# Shaping a nanobody against a Gemmatimonadota oxidative damage protection protein

Target sequence: MAVITCARCGLEGESQAFKPLPTEFGQRIYDTICKTCWAEWLKTQQQLINHYGLVPHQPKAKELLLRNMEQFLFGEGAADSIP

Starting nanobody: QVQLVETGGGLVQPGGSLKLSCAASGSLSSFLSIGWYRQAPGKQRELVATMLIGGRTYSEDSVKGRFTISRDNAKNTVYLQMNSLKPEDTAVYYCNALDLFNIFAEYWGQGTQVTVSS

Computed backbone of the complex, before any changes:
Amino acid sequence: MAVITCARCGLEGESQAFKPLPTEFGQRIYDTICKTCWAEWLKTQQQLINHYGLVPHQPKAKELLLRNMEQFLFGEGAADSIP
Amino acid sequence: QVQLVETGGGLVQPGGSLKLSCAASGSLSSFLSIGWYRQAPGKQRELVATMLIGGRTYSEDSVKGRFTISRDNAKNTVYLQMNSLKPEDTAVYYCNALDLFNIFAEYWGQGTQVTVSS
């Protein structure tokens, strides 16, 4: 694992052990998002699943989670608010 | 490396029952959800039923009331109890799991054939 300057929090932190997605977006996360910020996303993901009653196998649920992931990590894409 | 192994498929008459098992190589608590897809010849693979971490379940409308998903955490096994089987239920049934920490990481079993025929 490498130490990186995280694109989300701006702090030096450990990179992730593996690429979370097999895409260019996944490579960007792997290269630029620290383990701590990724863990915060996972907590937000669970909150979204619970709030909206998502079934993560469904394509629409994955699309919603991906849009929120982009906004949460990089400030990009349309995100749904959690009250 | 996660492995999922399905058993319990076979030939059954309409109105009959089968119980499918999916044994995981590790703890079921490592999955955000685990459940069953099926694919009939010439059709797209479709979600049949799934159980999320925490116990919430989902079933496709065509199987509600007939199929029940359950688990045995001690055996790292998920079950699909299929009752009142119809010829339309004929398909290869696949176990599928989503990783708890990355919902884009999916694990698949090899499939087990279910045939409902006179």

The site on this oxidative damage protection protein includes two loop segments, Phe18 to Pro22 and Gly53 to Gln58, and helical residues such as Trp38, Ile49, Lys62, Leu65 and Met69. Numbering runs sequentially along each chain, without an antibody scheme.

All structures and binding outcomes here are computed, not measured. Each candidate is compared with the template, the best design so far, which is initially the starting nanobody.

## 1. L98S

Problem: Binder Leu98, in CDR3, rests against target Pro56 and His57. What happens with serine?

Solution: Predicted binding is reduced, and no reliable pose emerges. Serine is probably too small and polar to cover these two rings.

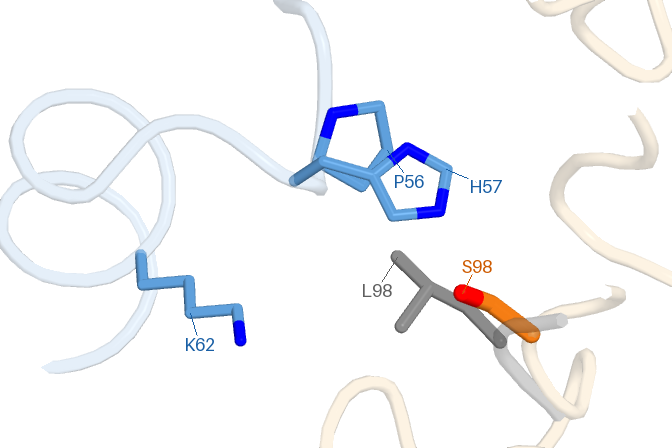
L98S near target Pro56 and His57, with the old side chain gray, the new one orange and target residues blue. The close-ups each come from a single predicted structure, whose polar contacts are dashed; the text counts only contacts that most of the models share.

## 2. I34L/R56F

Problem: In the binder, CDR1 Ile34 grazes target His57, while CDR2 Arg56 hydrogen-bonds to the backbone of target Gly53 and Leu54. How do leucine and phenylalanine compare?

Solution: The candidate scores below the template, and its placement is uncertain. Phenylalanine cannot make those bonds, but either replacement could be responsible.

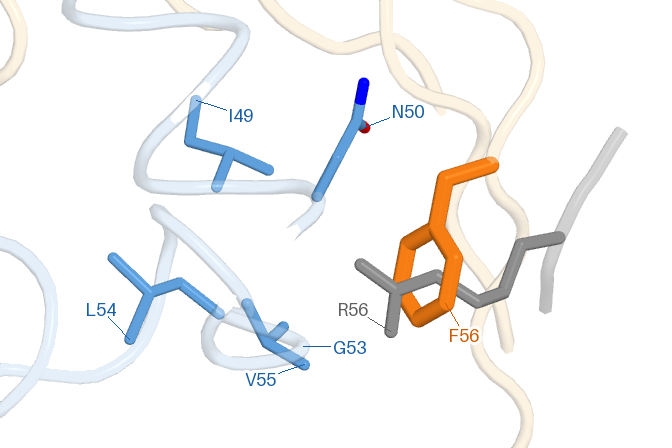
R56F beside target Gly53, Leu54 and Val55.

## 3. S33T/Y58T

Problem: Binder Ser33 (CDR1) hydrogen-bonds to target His57, and binder Tyr58 (CDR2) lies against target Val55. What if both become threonine?

Solution: The calculation disfavors the pair and finds no dependable pose. An added methyl may crowd His57, or losing the ring may uncover Val55.

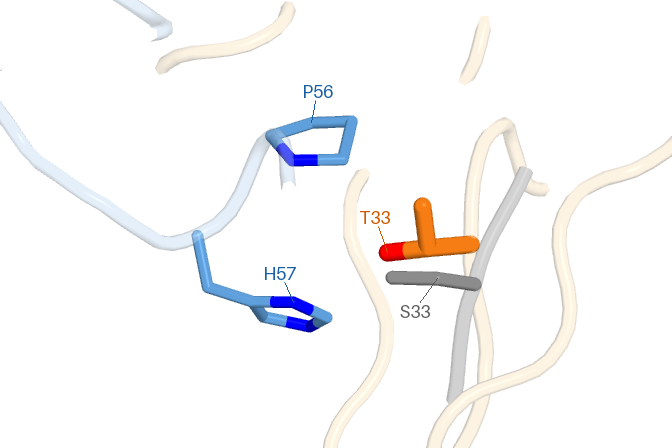
S33T with target Pro56 and His57.

## 4. F104E

Problem: Binder Phe104, in CDR3, contacts target Leu21, Lys62, Leu66 and Met69. How does glutamate fare?

Solution: It is predicted to bind worse, with no trustworthy pose. Although glutamate could pair with Lys62, burying a charge among the other, hydrophobic residues probably costs more.

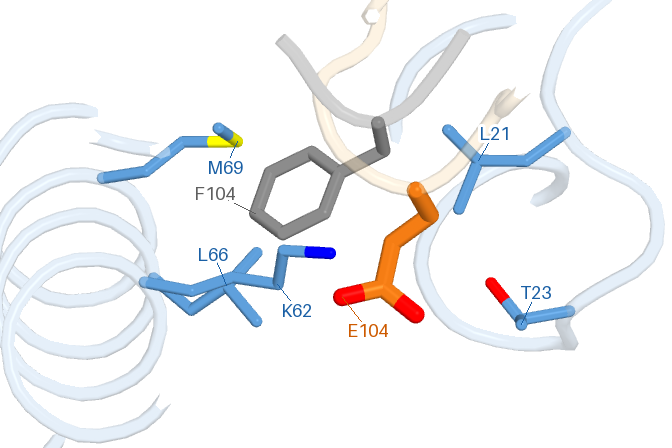
F104E among target Leu21, Lys62, Leu66 and Met69.

## 5. A105I/E106D

Problem: In the binder's CDR3, Ala105 has no stable target contact, and Glu106 forms a salt bridge with target Lys62. What do isoleucine and aspartate do?

Solution: Predicted binding is improved, and this candidate becomes the template. Neither new residue steadily touches the target. Binder Ile103 gains packing against target Lys62, while binder Thr50 loses its packing on target His57. The salt bridge appears dispensable, but neither replacement can be credited alone.

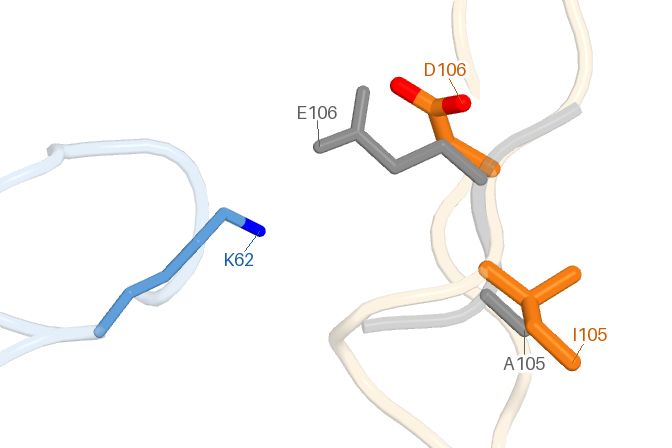
A105I/E106D near target Lys62.

## 6. I34L/I103S

Problem: Binder Ile34 skims target His57. Binder Ile103, in CDR3, touches target Lys62 and Leu65 and hydrogen-bonds to Lys62 through its backbone. What follows from leucine at 34 and serine at 103?

Solution: The candidate scores far below the template and cannot be placed reliably. Lost hydrophobic contact at 103 is a plausible cause, though I34L may contribute.

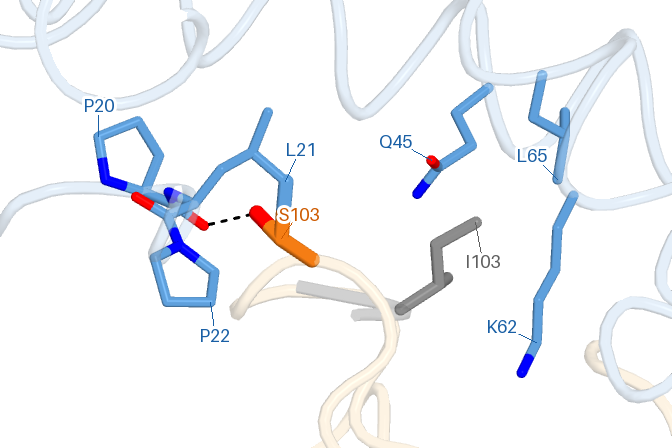
I103S near target Lys62 and Leu65.

## 7. G54N

Problem: Binder Gly54, in CDR2, makes no lasting target contact. Does asparagine matter here?

Solution: Predicted binding is essentially unchanged, so the template stays. The asparagine only brushes target Asn50, suggesting a peripheral position.

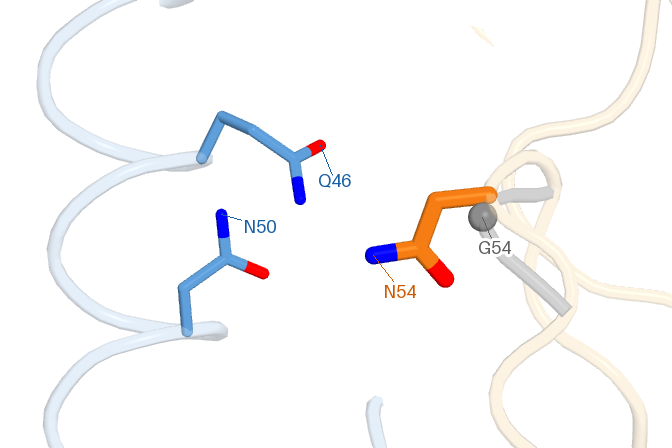
G54N near target Gln46 and Asn50.

## 8. I103L/F104S

Problem: Binder Ile103 contacts target Lys62 and Leu65, and binder Phe104 contacts target Leu21, Lys62 and Leu66. How do leucine and serine perform?

Solution: The pair is predicted to bind much worse, and no convincing pose appears. Losing the aromatic ring is the likelier cause, given F104E, but I103L is not tested alone.

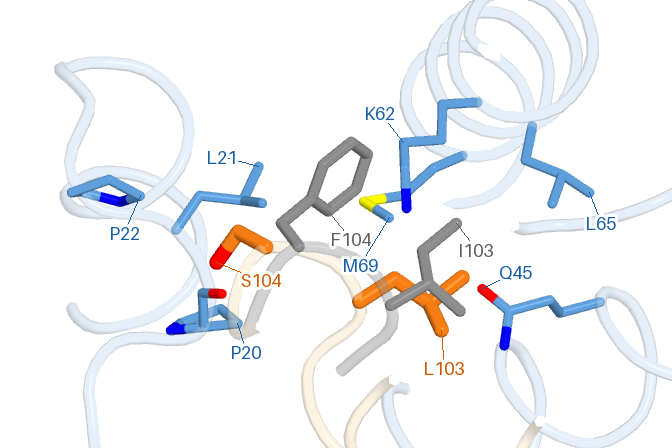
I103L/F104S laid onto the earlier design's pose, near target Leu21, Lys62 and Leu65.

## 9. L32D

Problem: Binder Leu32, in CDR1, sits against target Ile49 and Pro56. What is the effect of aspartate?

Solution: Predicted binding is sharply reduced, leaving the pose unresolved. These nonpolar neighbors probably cannot compensate a carboxylate for the water it sheds.

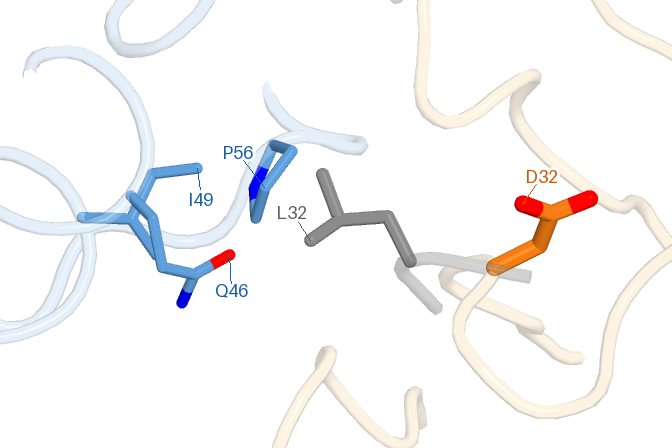
L32D beside target Ile49 and Pro56.

## 10. N102S

Problem: Binder Asn102, in CDR3, touches target Pro20 and hydrogen-bonds to its backbone. What changes with serine?

Solution: The calculation strongly favors this candidate, which becomes the template. Serine keeps both contacts, and binder Phe101 gains a backbone hydrogen bond to target Trp38. The shorter side chain may let CDR3 settle more snugly.

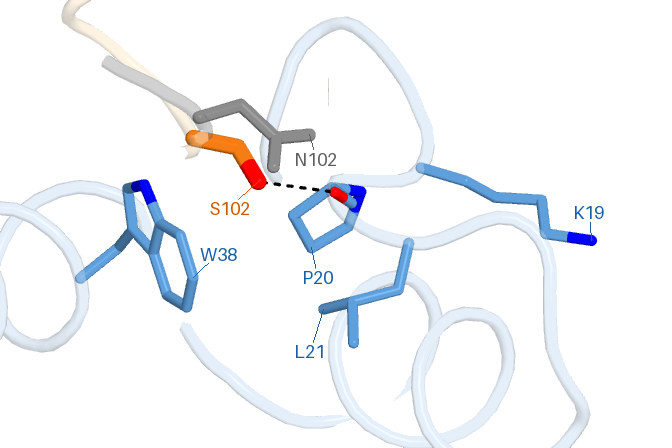
N102S with target Pro20, Leu21 and Trp38.

## 11. T50W

Problem: Binder Thr50, in CDR2, hydrogen-bonds to target His57. How does tryptophan compare?

Solution: It scores below the template. The ring lies against target Val55, Pro56 and His57, but the hydrogen bond disappears, and binder Arg56 loses contact with target Gly53. The extra bulk may shift CDR2 unfavorably.

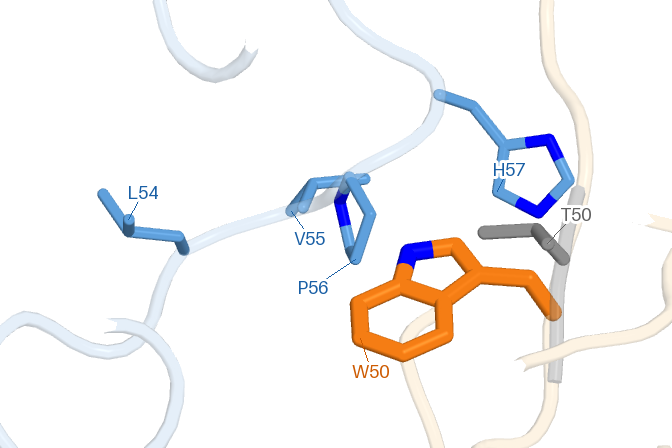
T50W against target Val55, Pro56 and His57.

## 12. N96A

Problem: Binder Asn96, at the base of CDR3, also hydrogen-bonds to target His57. What does alanine do?

Solution: The candidate scores level with the template and is not adopted. Alanine hardly reaches His57, but binder framework residue Tyr37 now hydrogen-bonds to it, perhaps compensating.

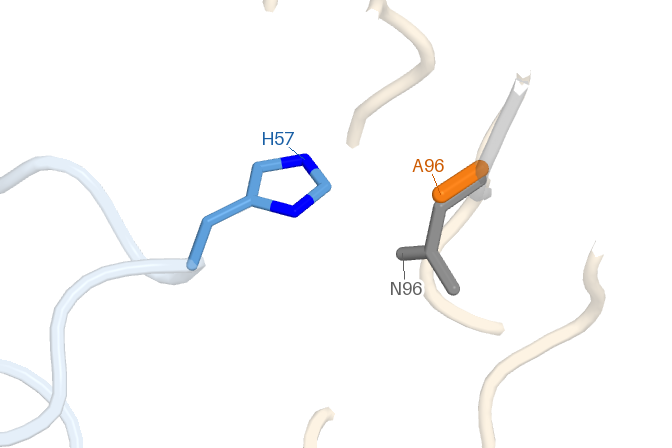
N96A beside target His57.

## 13. R56K

Problem: Binder Arg56 touches target Gly53 and hydrogen-bonds to the backbone there and at target Leu54. What happens with lysine?

Solution: Predicted binding is about the same, and arginine stays. Lysine merely grazes Gly53, so the lost bonds seem to contribute little.

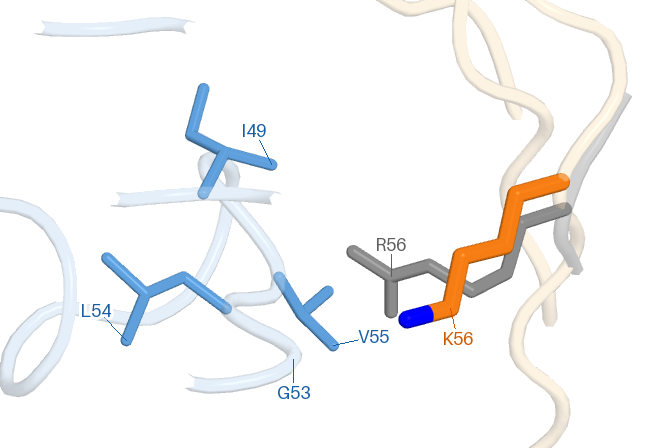
R56K near target Gly53 and Leu54.

## 14. Y58W

Problem: Binder Tyr58 rests on target Val55 and, in the current template, hydrogen-bonds to target Gln58. How does tryptophan fare?

Solution: It is predicted to bind better and is carried forward. Tryptophan keeps the Val55 contact without the Gln58 bond. Binder Thr50 also gains contact with Val55 while losing its hydrogen bond to target His57. Fuller nonpolar coverage of the valine may outweigh both losses.

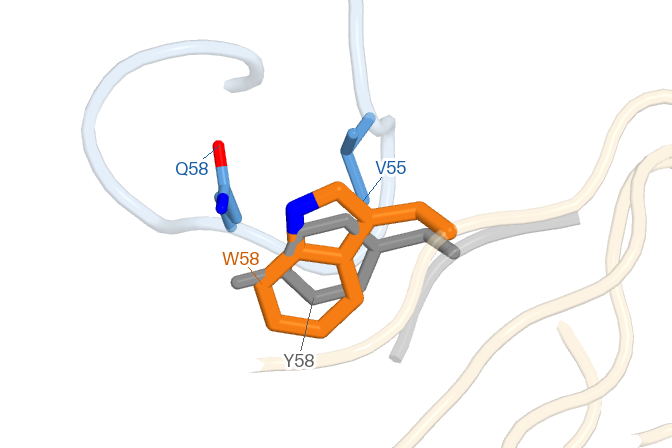
Y58W with target Val55 and Gln58.

## 15. S102N

Problem: Binder Ser102 contacts target Pro20 and hydrogen-bonds to its backbone. What does restoring asparagine do in this template?

Solution: Predicted binding is reduced, so serine stays. The Pro20 contacts persist, and binder Leu98 now touches target Lys62. However, binder Ile103 loses its hydrogen bond to Lys62, and binder Ile105 loses a contact the template makes with target Phe18. Again, size at 102 seems to influence how the whole loop sits.

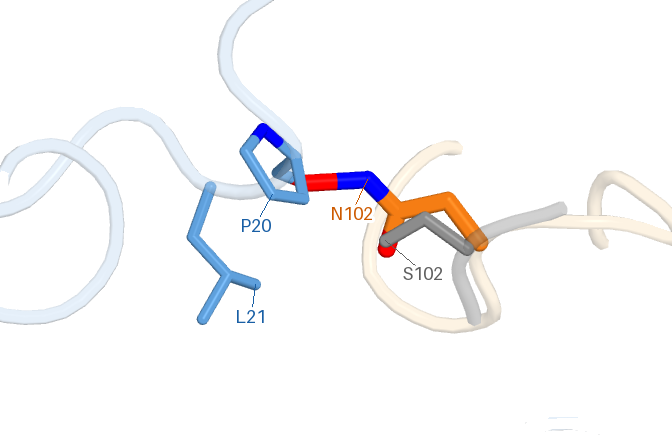
S102N beside target Pro20 and Leu21.

## 16. I103P

Problem: Binder Ile103 lies against target Lys62 and Leu65, with a backbone hydrogen bond to Lys62. What is the effect of proline?

Solution: The calculation disfavors it. Proline keeps the hydrogen bond but packs against target Gln45 instead, and binder Phe101 loses its bond to target Trp38. The rigid ring may reshape CDR3 while leaving Leu65 uncovered.

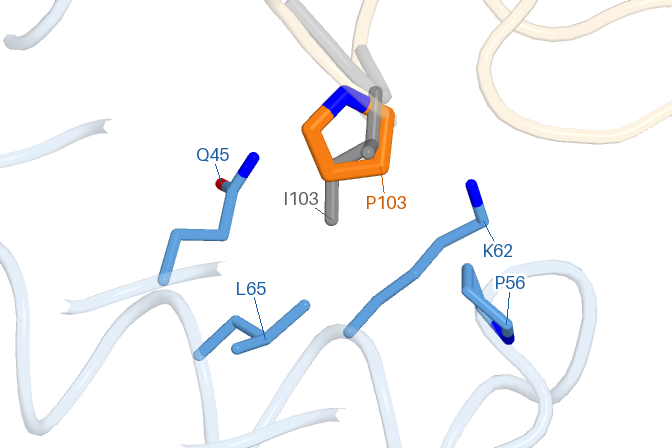
I103P among target Gln45, Lys62 and Leu65.

## 17. G35L

Problem: Binder Gly35, at the end of CDR1, lightly contacts target His57. What follows from leucine?

Solution: The candidate scores far below the template, without a credible pose. A large side chain probably fills space that His57 needs.

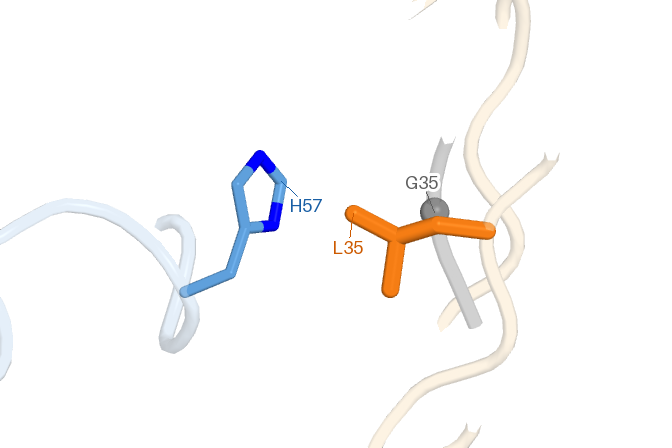
G35L beside target His57.

## 18. R56H

Problem: Binder Arg56 now touches target Gly53 and hydrogen-bonds to the backbone of target Leu54. How does histidine compare?

Solution: Predicted binding is effectively unchanged, and the template is kept. Histidine makes no steady target contact, which again suggests that this position contributes little.

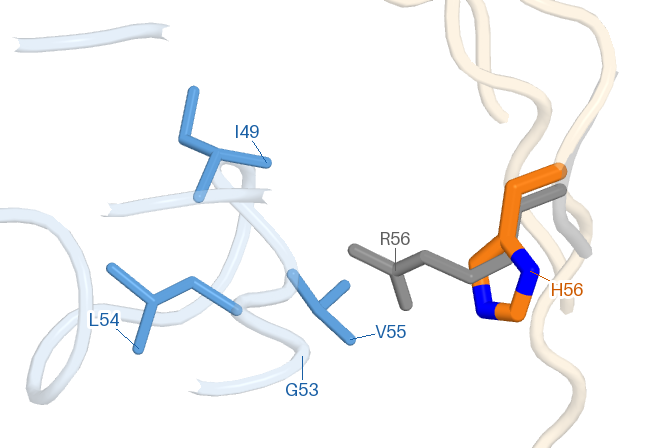
R56H near target Gly53 and Leu54.

## What the predictions favor

The best design is candidate 14, carrying Y58W/N102S/A105I/E106D. It is predicted to bind far better than the starting nanobody, with a confidently modelled interface.

Final nanobody: QVQLVETGGGLVQPGGSLKLSCAASGSLSSFLSIGWYRQAPGKQRELVATMLIGGRTWSEDSVKGRFTISRDNAKNTVYLQMNSLKPEDTAVYYCNALDLFSIFIDYWGQGTQVTVSS

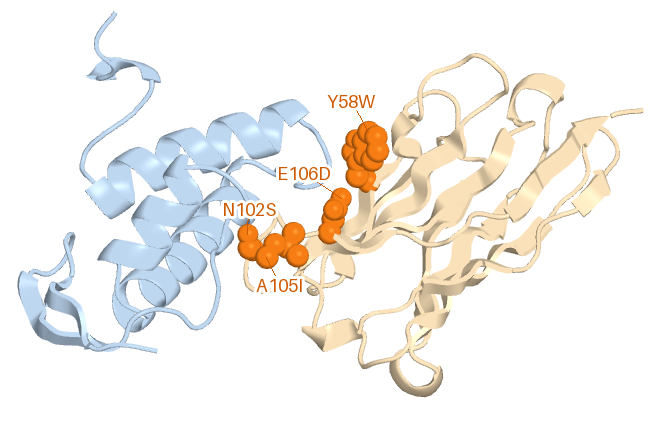
The final complex, with the target pale blue, the binder pale orange and side chains that differ from the start as orange spheres.

Two regions carry the modelled interface. Around target Val55, Pro56 and His57, the predictions favor hydrophobic binder residues: Leu32, Leu98 and a large aromatic at 58, where tryptophan scores above tyrosine. They also favor leaving room for His57 with binder Gly35 and Thr50, while binder Ser33 and Asn96 supply hydrogen bonds.

In the second region, the binder's Ile103 and Phe104 cover target Leu21, Leu65, Leu66 and Met69, and its Phe101 and Ile105 meet target Phe18. At binder position 102, small, polar serine is favored over asparagine for bonding to the backbone of target Pro20.

The calculation disfavors acidic residues at binder positions 32 and 104, serine at 98, proline at 103, and bulk at 35 or 50. It tolerates asparagine at 54, lysine or histidine at 56 and alanine at 96, and it does not require a salt bridge to target Lys62.